Engineer: The target is an ester cyclase from a Chloroflexota bacterium.

Target sequence: MSDLTSRNKALMRRVYEELWNQARASQAVEIFDRPQGVERFVSQFLSSFPDLQHTIEEMIAEDDRVAVRFSARGTHTGQWLHFAPTGLSIQYTGVTLARFARDKIIAHETWWDKAGLMEQIMGGKQ

Starting minibinder: EAFVFRGYGASPEEAEEAMRRLYRMYRKNRKGNPEKLERFKKHLIRILGADLPPETIKKIFKIK

Folding the sequences together gives this model.
Amino acid sequence: MSDLTSRNKALMRRVYEELWNQARASQAVEIFDRPQGVERFVSQFLSSFPDLQHTIEEMIAEDDRVAVRFSARGTHTGQWLHFAPTGLSIQYTGVTLARFARDKIIAHETWWDKAGLMEQIMGGKQ
Amino acid sequence: EAFVFRGYGASPEEAEEAMRRLYRMYRKNRKGNPEKLERFKKHLIRILGADLPPETIKKIFKIK
Repeated sequence: MSDLTSRNKALMRRVYEELWNQARASQAVEIFDRPQGVERFVSQFLSSFPDLQHTIEEMIAEDDRVAVRFSARGTHTGQWLHFAPTGLSIQYTGVTLARFARDKIIAHETWWDKAGLMEQIMGGKQ
Repeated sequence: EAFVFRGYGASPEEAEEAMRRLYRMYRKNRKGNPEKLERFKKHLIRILGADLPPETIKKIFKIK
């Protein structure tokens, strides 16, 4: 594993461990090329699920990219979309693909099971 | 480029490109572990496959 891919994986771990799991969205300035949107999104999402915890299930790197398969668990205790808080335990999974330049994340795309989360909140787990 | 969180609803073209790239990266990094590969394929189909024709999915993973 190259020194570059090791640094990129370390930055990626900080996204989950610091921004999400420690609710430190302000750390986006140290990790992302364009941190303001990240900071706002993470803060807003955590207002709905303040105890949200991500687990990195797999992390792989190639060239200037890192991919993560993750799971997340939390409790629905704040307004999310049009859903008033339900108090339900929730979980979802996803995959992130991030691209790096100059020791920063310059692109970060996540595909996640939003429909599954909505189904849980509307009263059905599958 | 930006920070993007996609539930479902990516265009078929975007979903196909993402699936191809993610699977290629994963396969290269997980040679010799067929159980992890199969689990990852199923996960990609679950989160990206709703927007793709079954024939396209088969081509990406070479499923017969």

Analyst: All structures and binding effects discussed here are predicted by computation, not measured.

Engineer: What happens with Glu1Phe/Tyr8His/Arg30Phe in the binder?

Analyst: The mutant is predicted to be neutral. Position 1 loses its faint contact with target Ile106 and Ala107, and position 8 gives up a hydrogen bond to target Asp113 and packing against Ala115. Phe30 trades a salt bridge with target Glu58 for packing against Glu58 and Ile60. Gains and losses may cancel. The starting design remains the template.

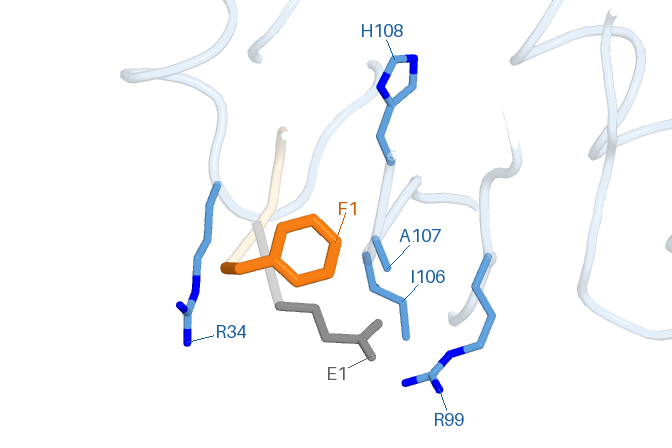
Glu1Phe near target Arg34, Ile106 and Ala107, with the old side chain gray, the new one orange and target residues blue. Each close-up shows one of several predicted models, with close polar atoms joined by dashes; the text goes by what most predictions agree on, which may be fewer bonds.

Engineer: And Ala18Lys, in the binder's first helix?

Analyst: It is predicted to diminish binding, so the template stays. Like alanine, the lysine rests against target Trp111, and it adds a salt bridge to target Glu109. However, binder Glu14 now sits near that same negative charge, and binder His43 shifts its hydrogen bond from target Thr93 to the Gly94 backbone. A long, charged side chain may fit poorly here despite the salt bridge.

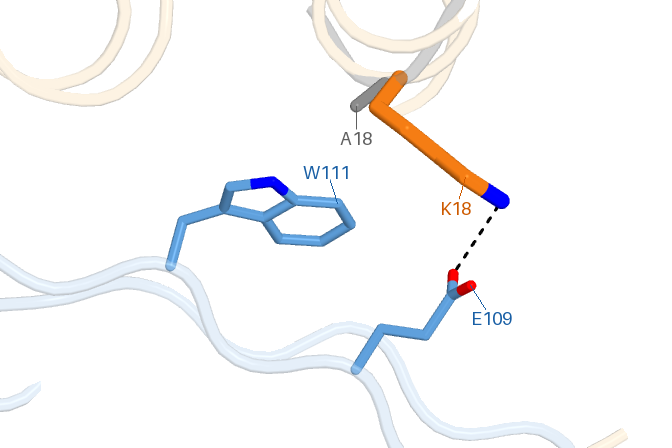
Ala18Lys beside target Glu109 and Trp111.

Engineer: What about Gly9Pro/Arg21Val?

Analyst: This pair is predicted to be beneficial and becomes the template. Gly9 has no lasting contact, whereas Pro9 lies against target Trp111 and may stiffen its loop. Val21 keeps the arginine's packing with target Leu97. Binder Glu14 gains a hydrogen bond to Trp111, although it approaches target Glu109, and binder Tyr8 leaves target Ala115. Better coverage of the tryptophan is a plausible explanation, but neither substitution can be credited alone.

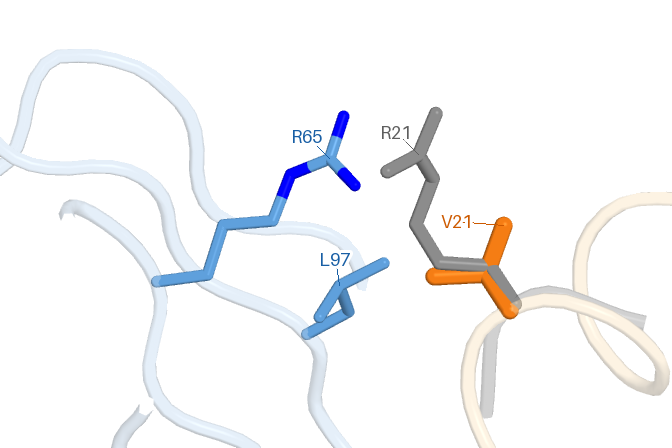
Arg21Val beside target Arg65 and Leu97.

Engineer: How does Ala18Trp/Met25Asp/His43Tyr fare?

Analyst: The prediction is strongly deleterious, with no reliable bound arrangement, and the template is unchanged. In the template, Ala18 touches target Trp111, Met25 lies across target Glu62, Arg65 and Ala67, and His43 meets target Arg69, Thr93 and Gly94. Tryptophan could crowd the first site, and aspartate would bring a negative charge near Glu62, but these are guesses without a dependable structure.

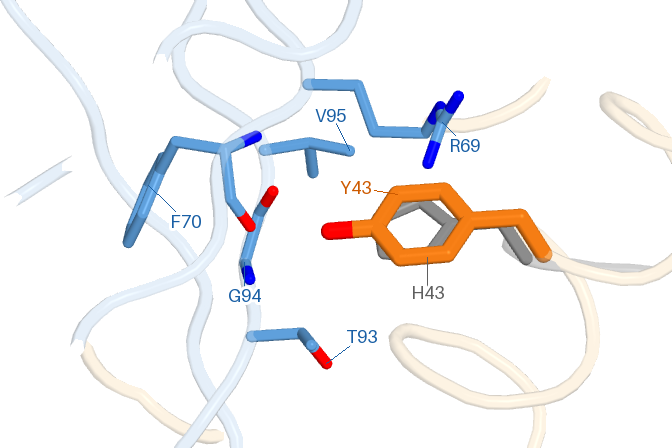
His43Tyr, overlaid on the earlier design's pose, near target Arg69, Thr93, Gly94 and Val95.

Engineer: What does Lys28Pro do?

Analyst: It is predicted to be neutral, leaving the template as it is. The lysine packs against target Glu62 and forms a salt bridge with it; proline does neither. That bridge appears dispensable, perhaps because binder Arg24 also pairs with Glu62.

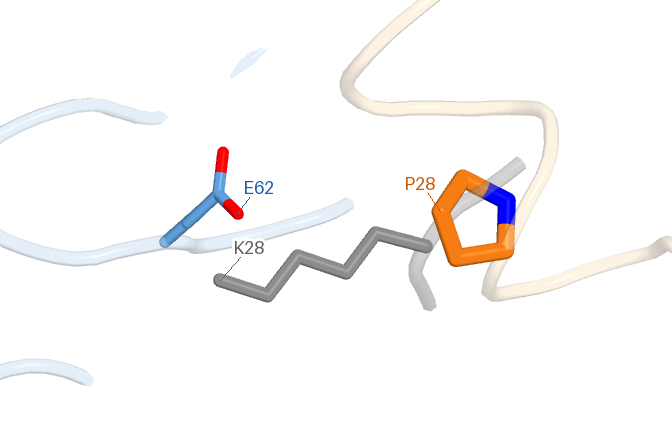
Lys28Pro near target Glu62.

Engineer: And Met25Gln/Leu44Tyr/Leu48Phe?

Analyst: Binding is predicted to diminish sharply, and the binder's placement becomes too uncertain to read new contacts. Glutamine puts a polar group where Met25 covers target Glu62, Arg65 and Ala67. Aromatic rings replace Leu44, which only grazes target Val95, and Leu48, which rests on target Trp111. Lost hydrophobic packing or crowding of the binder's second helix could be responsible. The template stands.

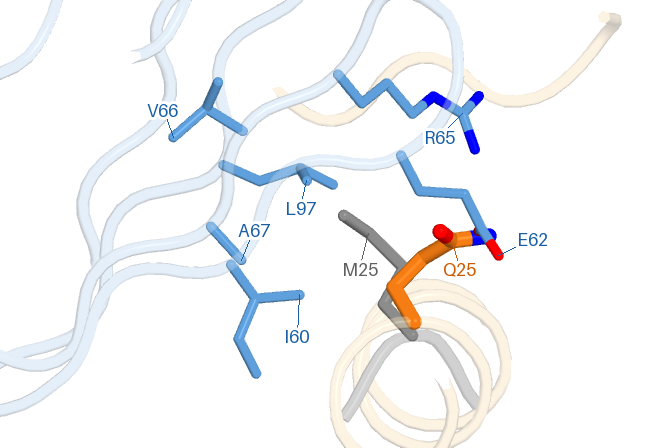
Met25Gln, overlaid on the earlier design's pose, near target Ile60, Glu62, Arg65 and Ala67.

Engineer: What is the effect of Glu14Met?

Analyst: It is predicted to be deleterious and is not kept. Methionine removes the like-charge pairing with target Glu109 and packs against that residue, but it gives up the glutamate's hydrogen bond to target Trp111. Binder Ile47 also loses contact with target Gly94. The hydrogen bond may be worth more than the repulsion costs.

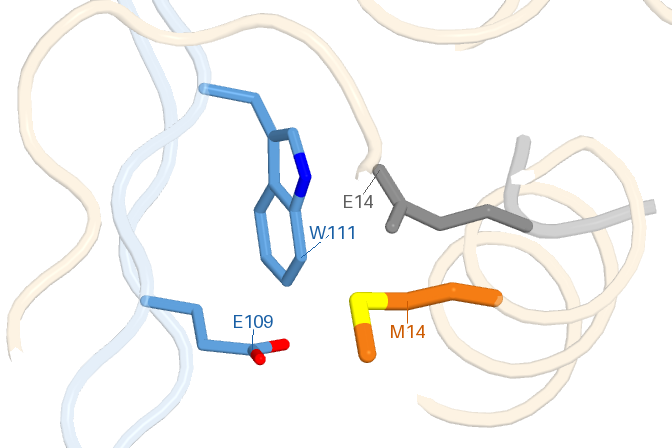
Glu14Met beside target Glu109 and Trp111.

Engineer: How about Pro9Tyr/Asn29Arg?

Analyst: This mutant is predicted to diminish binding, so the template holds. Arg29 touches target Ile60 just as asparagine does. Tyr9 fails to keep proline's contact with target Trp111, and binder Glu14 loses both its hydrogen bond to Trp111 and its proximity to target Glu109. This suggests that proline helps organize the region, though the substitution at 29 may contribute to the result.

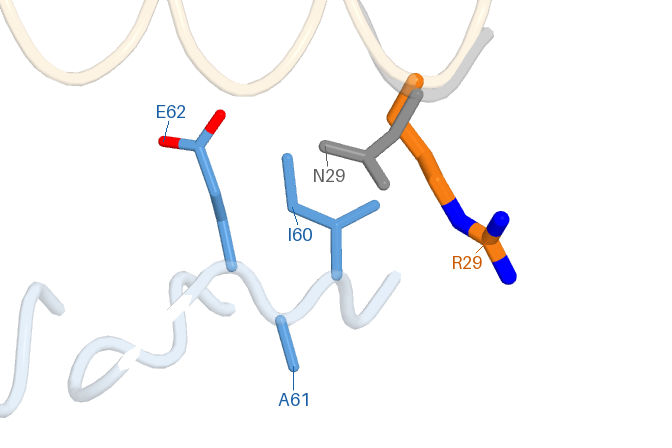
Asn29Arg near target Ile60, Ala61 and Glu62.

Engineer: What about Phe3Ile, in the binder's strand?

Analyst: A neutral effect is predicted, and Phe3 stays. Isoleucine retains target Phe32 and His108 but exchanges Val38 and Phe41 for Ile106 and Ala107. Binder Phe5 picks up target Val38 while leaving Thr110, and a backbone hydrogen bond to target Trp112 passes from binder Arg6 to Gly7. The strand seems able to adjust around a smaller hydrophobic side chain.

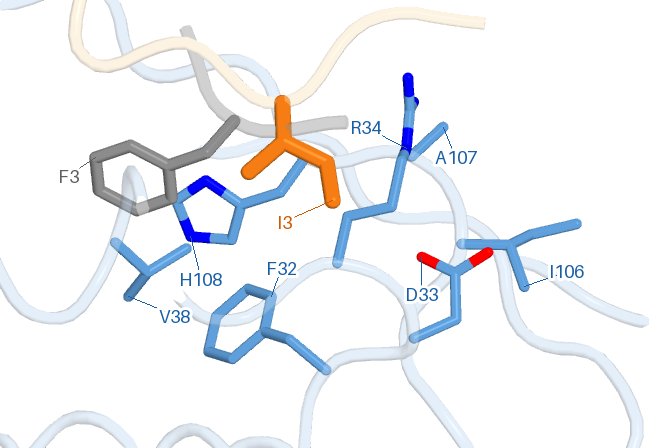
Phe3Ile among target Phe32, Val38, Ile106, Ala107 and His108.

Engineer: And His43Phe, in the second helix?

Analyst: It is predicted to boost binding and joins the template. Histidine packs against target Arg69, Thr93 and Gly94 and hydrogen-bonds to the Gly94 backbone. Phenylalanine gives up that bond and Thr93, keeps Arg69 and Gly94, and reaches Val95, while binder Ile47 leaves Gly94. A nonpolar ring probably suits this patch, since glycine leaves room for it and valine offers a hydrophobic partner.

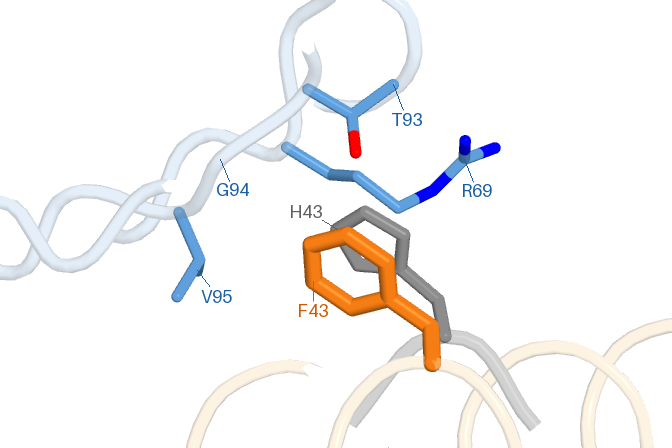
His43Phe beside target Arg69, Thr93, Gly94 and Val95.

Engineer: What comes of Ala2Ile/Met25Ile?

Analyst: Together they are predicted to be deleterious, and neither is carried forward. Ile2 keeps alanine's contact with target Arg34 and its backbone hydrogen bond to His108. Ile25 still touches target Ile60 and Glu62 but falls short of Arg65, Val66 and Ala67, while binder Leu22 gains target Trp111. The shorter reach at 25 could matter, but this pair does not reveal which substitution is responsible.

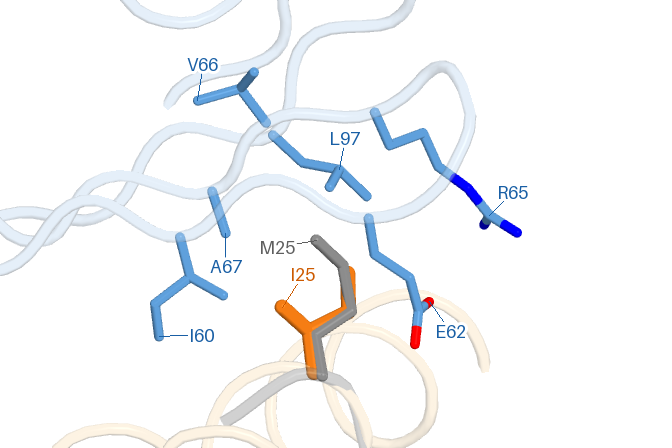
Met25Ile near target Ile60, Glu62, Arg65, Val66 and Ala67.

Engineer: What about Ala2Leu/Tyr8Lys/Val21Glu?

Analyst: The combination is predicted to be beneficial and becomes the template. Leu2 leaves target Arg34, packs against Ala107 and Glu109, and adds backbone hydrogen bonding with Ile106 to that with His108. Lys8 merely brushes target Trp111, where Tyr8 by now has no stable contact. Glu21 keeps target Leu97 and forms a salt bridge with Arg65, despite nearby Glu62, which binder Met25 no longer touches. Longer strand pairing and the new bridge may both help, but their effects are not separated.

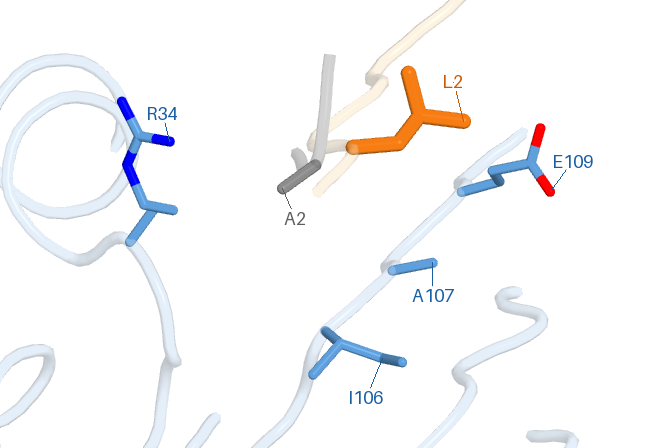
Ala2Leu near target Arg34, Ile106, Ala107 and Glu109.

Engineer: And Leu22Ile/Met25Ile/Lys59Arg?

Analyst: These are predicted to be neutral overall, so the template is retained. Ile22 preserves leucine's packing with target Val95 and Leu97. Ile25 keeps target Ile60 and Arg65, exchanging Val66 and Ala67 for Glu62. Position 59 has no lasting target contact with either residue. Binder Arg24 loses its salt bridge to Glu62, while binder Asn29 gains a hydrogen bond to it. Similar hydrophobic side chains seem acceptable on this helix face.

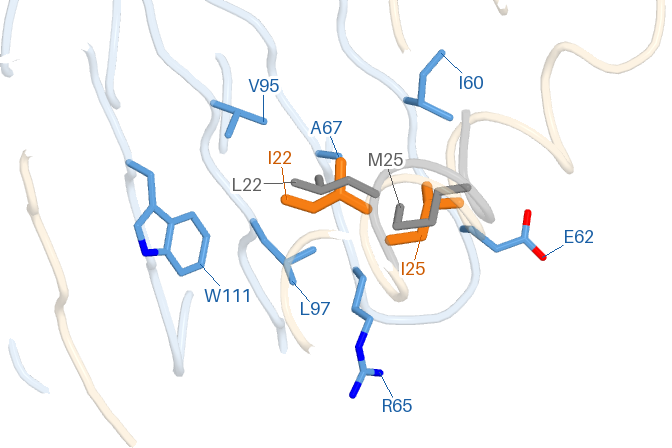
Met25Ile and Leu22Ile near target Ile60, Glu62, Arg65, Val95 and Leu97.

Engineer: How does Glu1Lys/Phe5Tyr/Ala18Gly turn out?

Analyst: It is predicted to diminish binding greatly and is set aside. The binder shifts on the target. Lys1 loses the salt bridge that Glu1 makes with target Arg34 in this template. Tyr5 keeps target Phe41 and Thr110 but moves from Trp112 to His108, and Gly18 only skims target Trp111 and Leu97. Binder Leu2 loses its backbone bond to His108, and binder Phe3 leaves target Phe32 and Val38. Disturbed strand pairing is a likely cause, and glycine may also destabilize the helix.

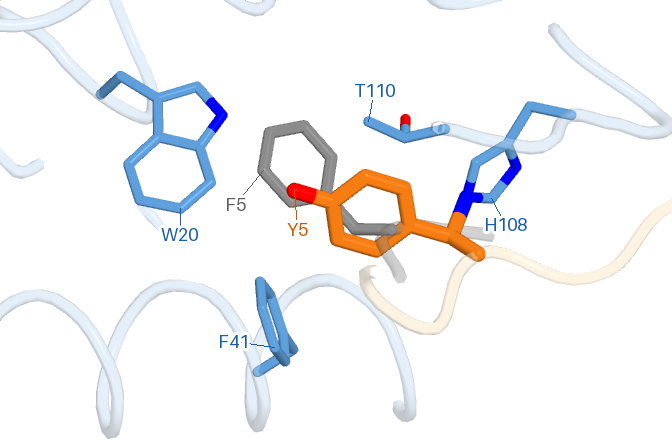
Phe5Tyr, with the old binder overlaid on the new pose, near target Trp20, Phe41, His108 and Thr110.

Engineer: What about Glu1Met/Gly7Asp/Lys8Phe?

Analyst: A strongly deleterious effect is predicted, again with a shifted binder, and the template stays. Met1 touches target Arg34 without the salt bridge. Asp7 packs against target Lys114, which glycine only grazes. Phe8 gains packing with target Trp111, Trp112 and Asp113, plus a backbone bond to Trp112. However, binder Pro9 leaves Trp111, binder Val4 leaves target Glu109, and binder Glu21 approaches that negative charge. The remodelled loop may gain its contacts at the expense of the wider fit.

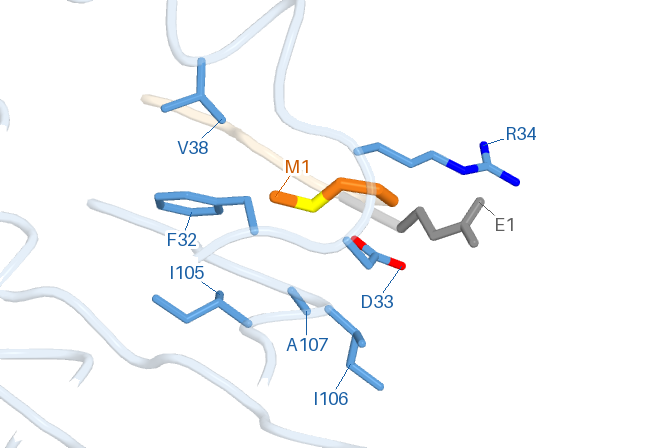
Glu1Met near target Phe32, Asp33 and Arg34.

Engineer: And Phe5His/Met25Ile?

Analyst: The pair is predicted to be neutral and is not adopted. His5 keeps phenylalanine's packing with target Phe41, Thr110 and Trp112 and adds a hydrogen bond to Trp112. Ile25 retains target Ile60, Arg65 and Ala67, swapping Val66 for Glu62. Both sites stay covered, which may explain the similar outcome.

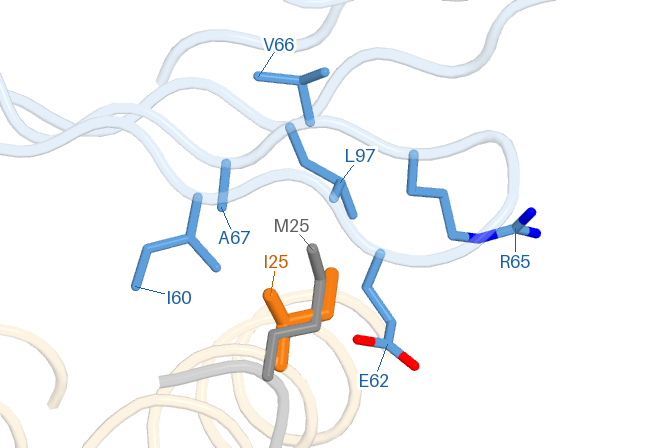
Met25Ile beside target Ile60, Glu62, Arg65 and Ala67.

Engineer: What does Phe5His do alone?

Analyst: It too is predicted to be neutral, so Phe5 remains. Histidine makes the same packing contacts and hydrogen bond, and binder Ile47 gains contact with target Trp112. The bond may simply offset the cost of burying a more polar ring. Comparison with the previous mutant also suggests that Met25Ile has little effect in this background.

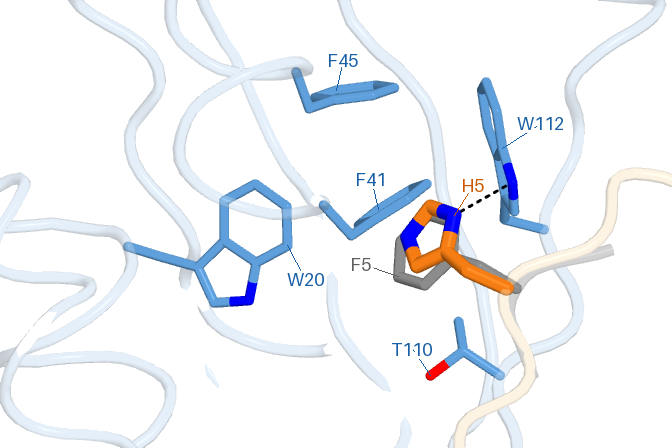
Phe5His among target Trp20, Phe41, Thr110 and Trp112.

Engineer: Which design is best overall?

Analyst: The current template, which carries Ala2Leu/Tyr8Lys/Gly9Pro/Arg21Glu/His43Phe relative to the start. It is predicted to bind far better than the starting design, with a confidently modelled interface.

Final sequence: ELFVFRGKPASPEEAEEAMRELYRMYRKNRKGNPEKLERFKKFLIRILGADLPPETIKKIFKIK

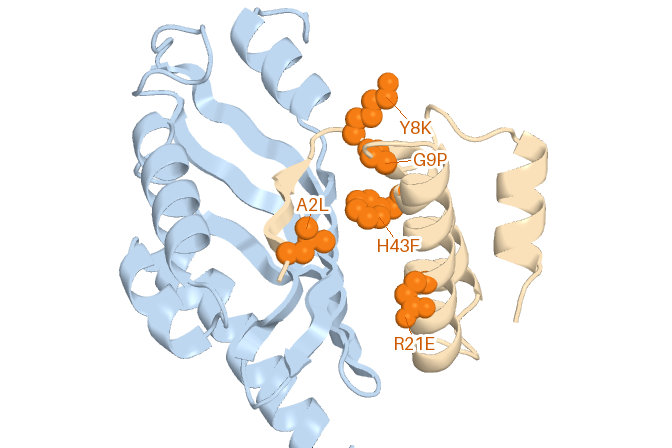
The whole final complex, with the target pale blue, the binder pale orange and side chains that differ from the start as orange spheres.

Engineer: What does this target want from a binder?

Analyst: The predictions favor a strand, binder residues 2 to 6, whose backbone pairs with the target between Ile106 and Trp112. Leucine suits position 2. Position 3 takes a hydrophobic side chain, phenylalanine or isoleucine, against target Phe32, and position 5 takes phenylalanine or histidine between target Phe41 and Trp112.

They also favor surrounding target Trp111 with binder Pro9, a hydrogen-bonding Glu14, a small Ala18, and hydrophobic Ile47 and Leu48. Binder positions 22 and 25 suit aliphatic side chains, facing target Val95 and Leu97 and the Ile60 to Ala67 stretch respectively. Phenylalanine is preferred to histidine at 43, over target Gly94 and Val95. Binder Glu21 complements target Arg65, while the salt bridge from binder Lys28 appears optional.

The predictions disfavor lysine at 18 and methionine at 14, even though each makes a new contact. Polar residues at 25, tryptophan or glycine at 18, larger rings at 44 and 48, and Gly7Asp with Lys8Phe all deserve caution, although each appears only alongside other substitutions. Above all, they favor changes that preserve the strand pairing and the packing around target Trp111.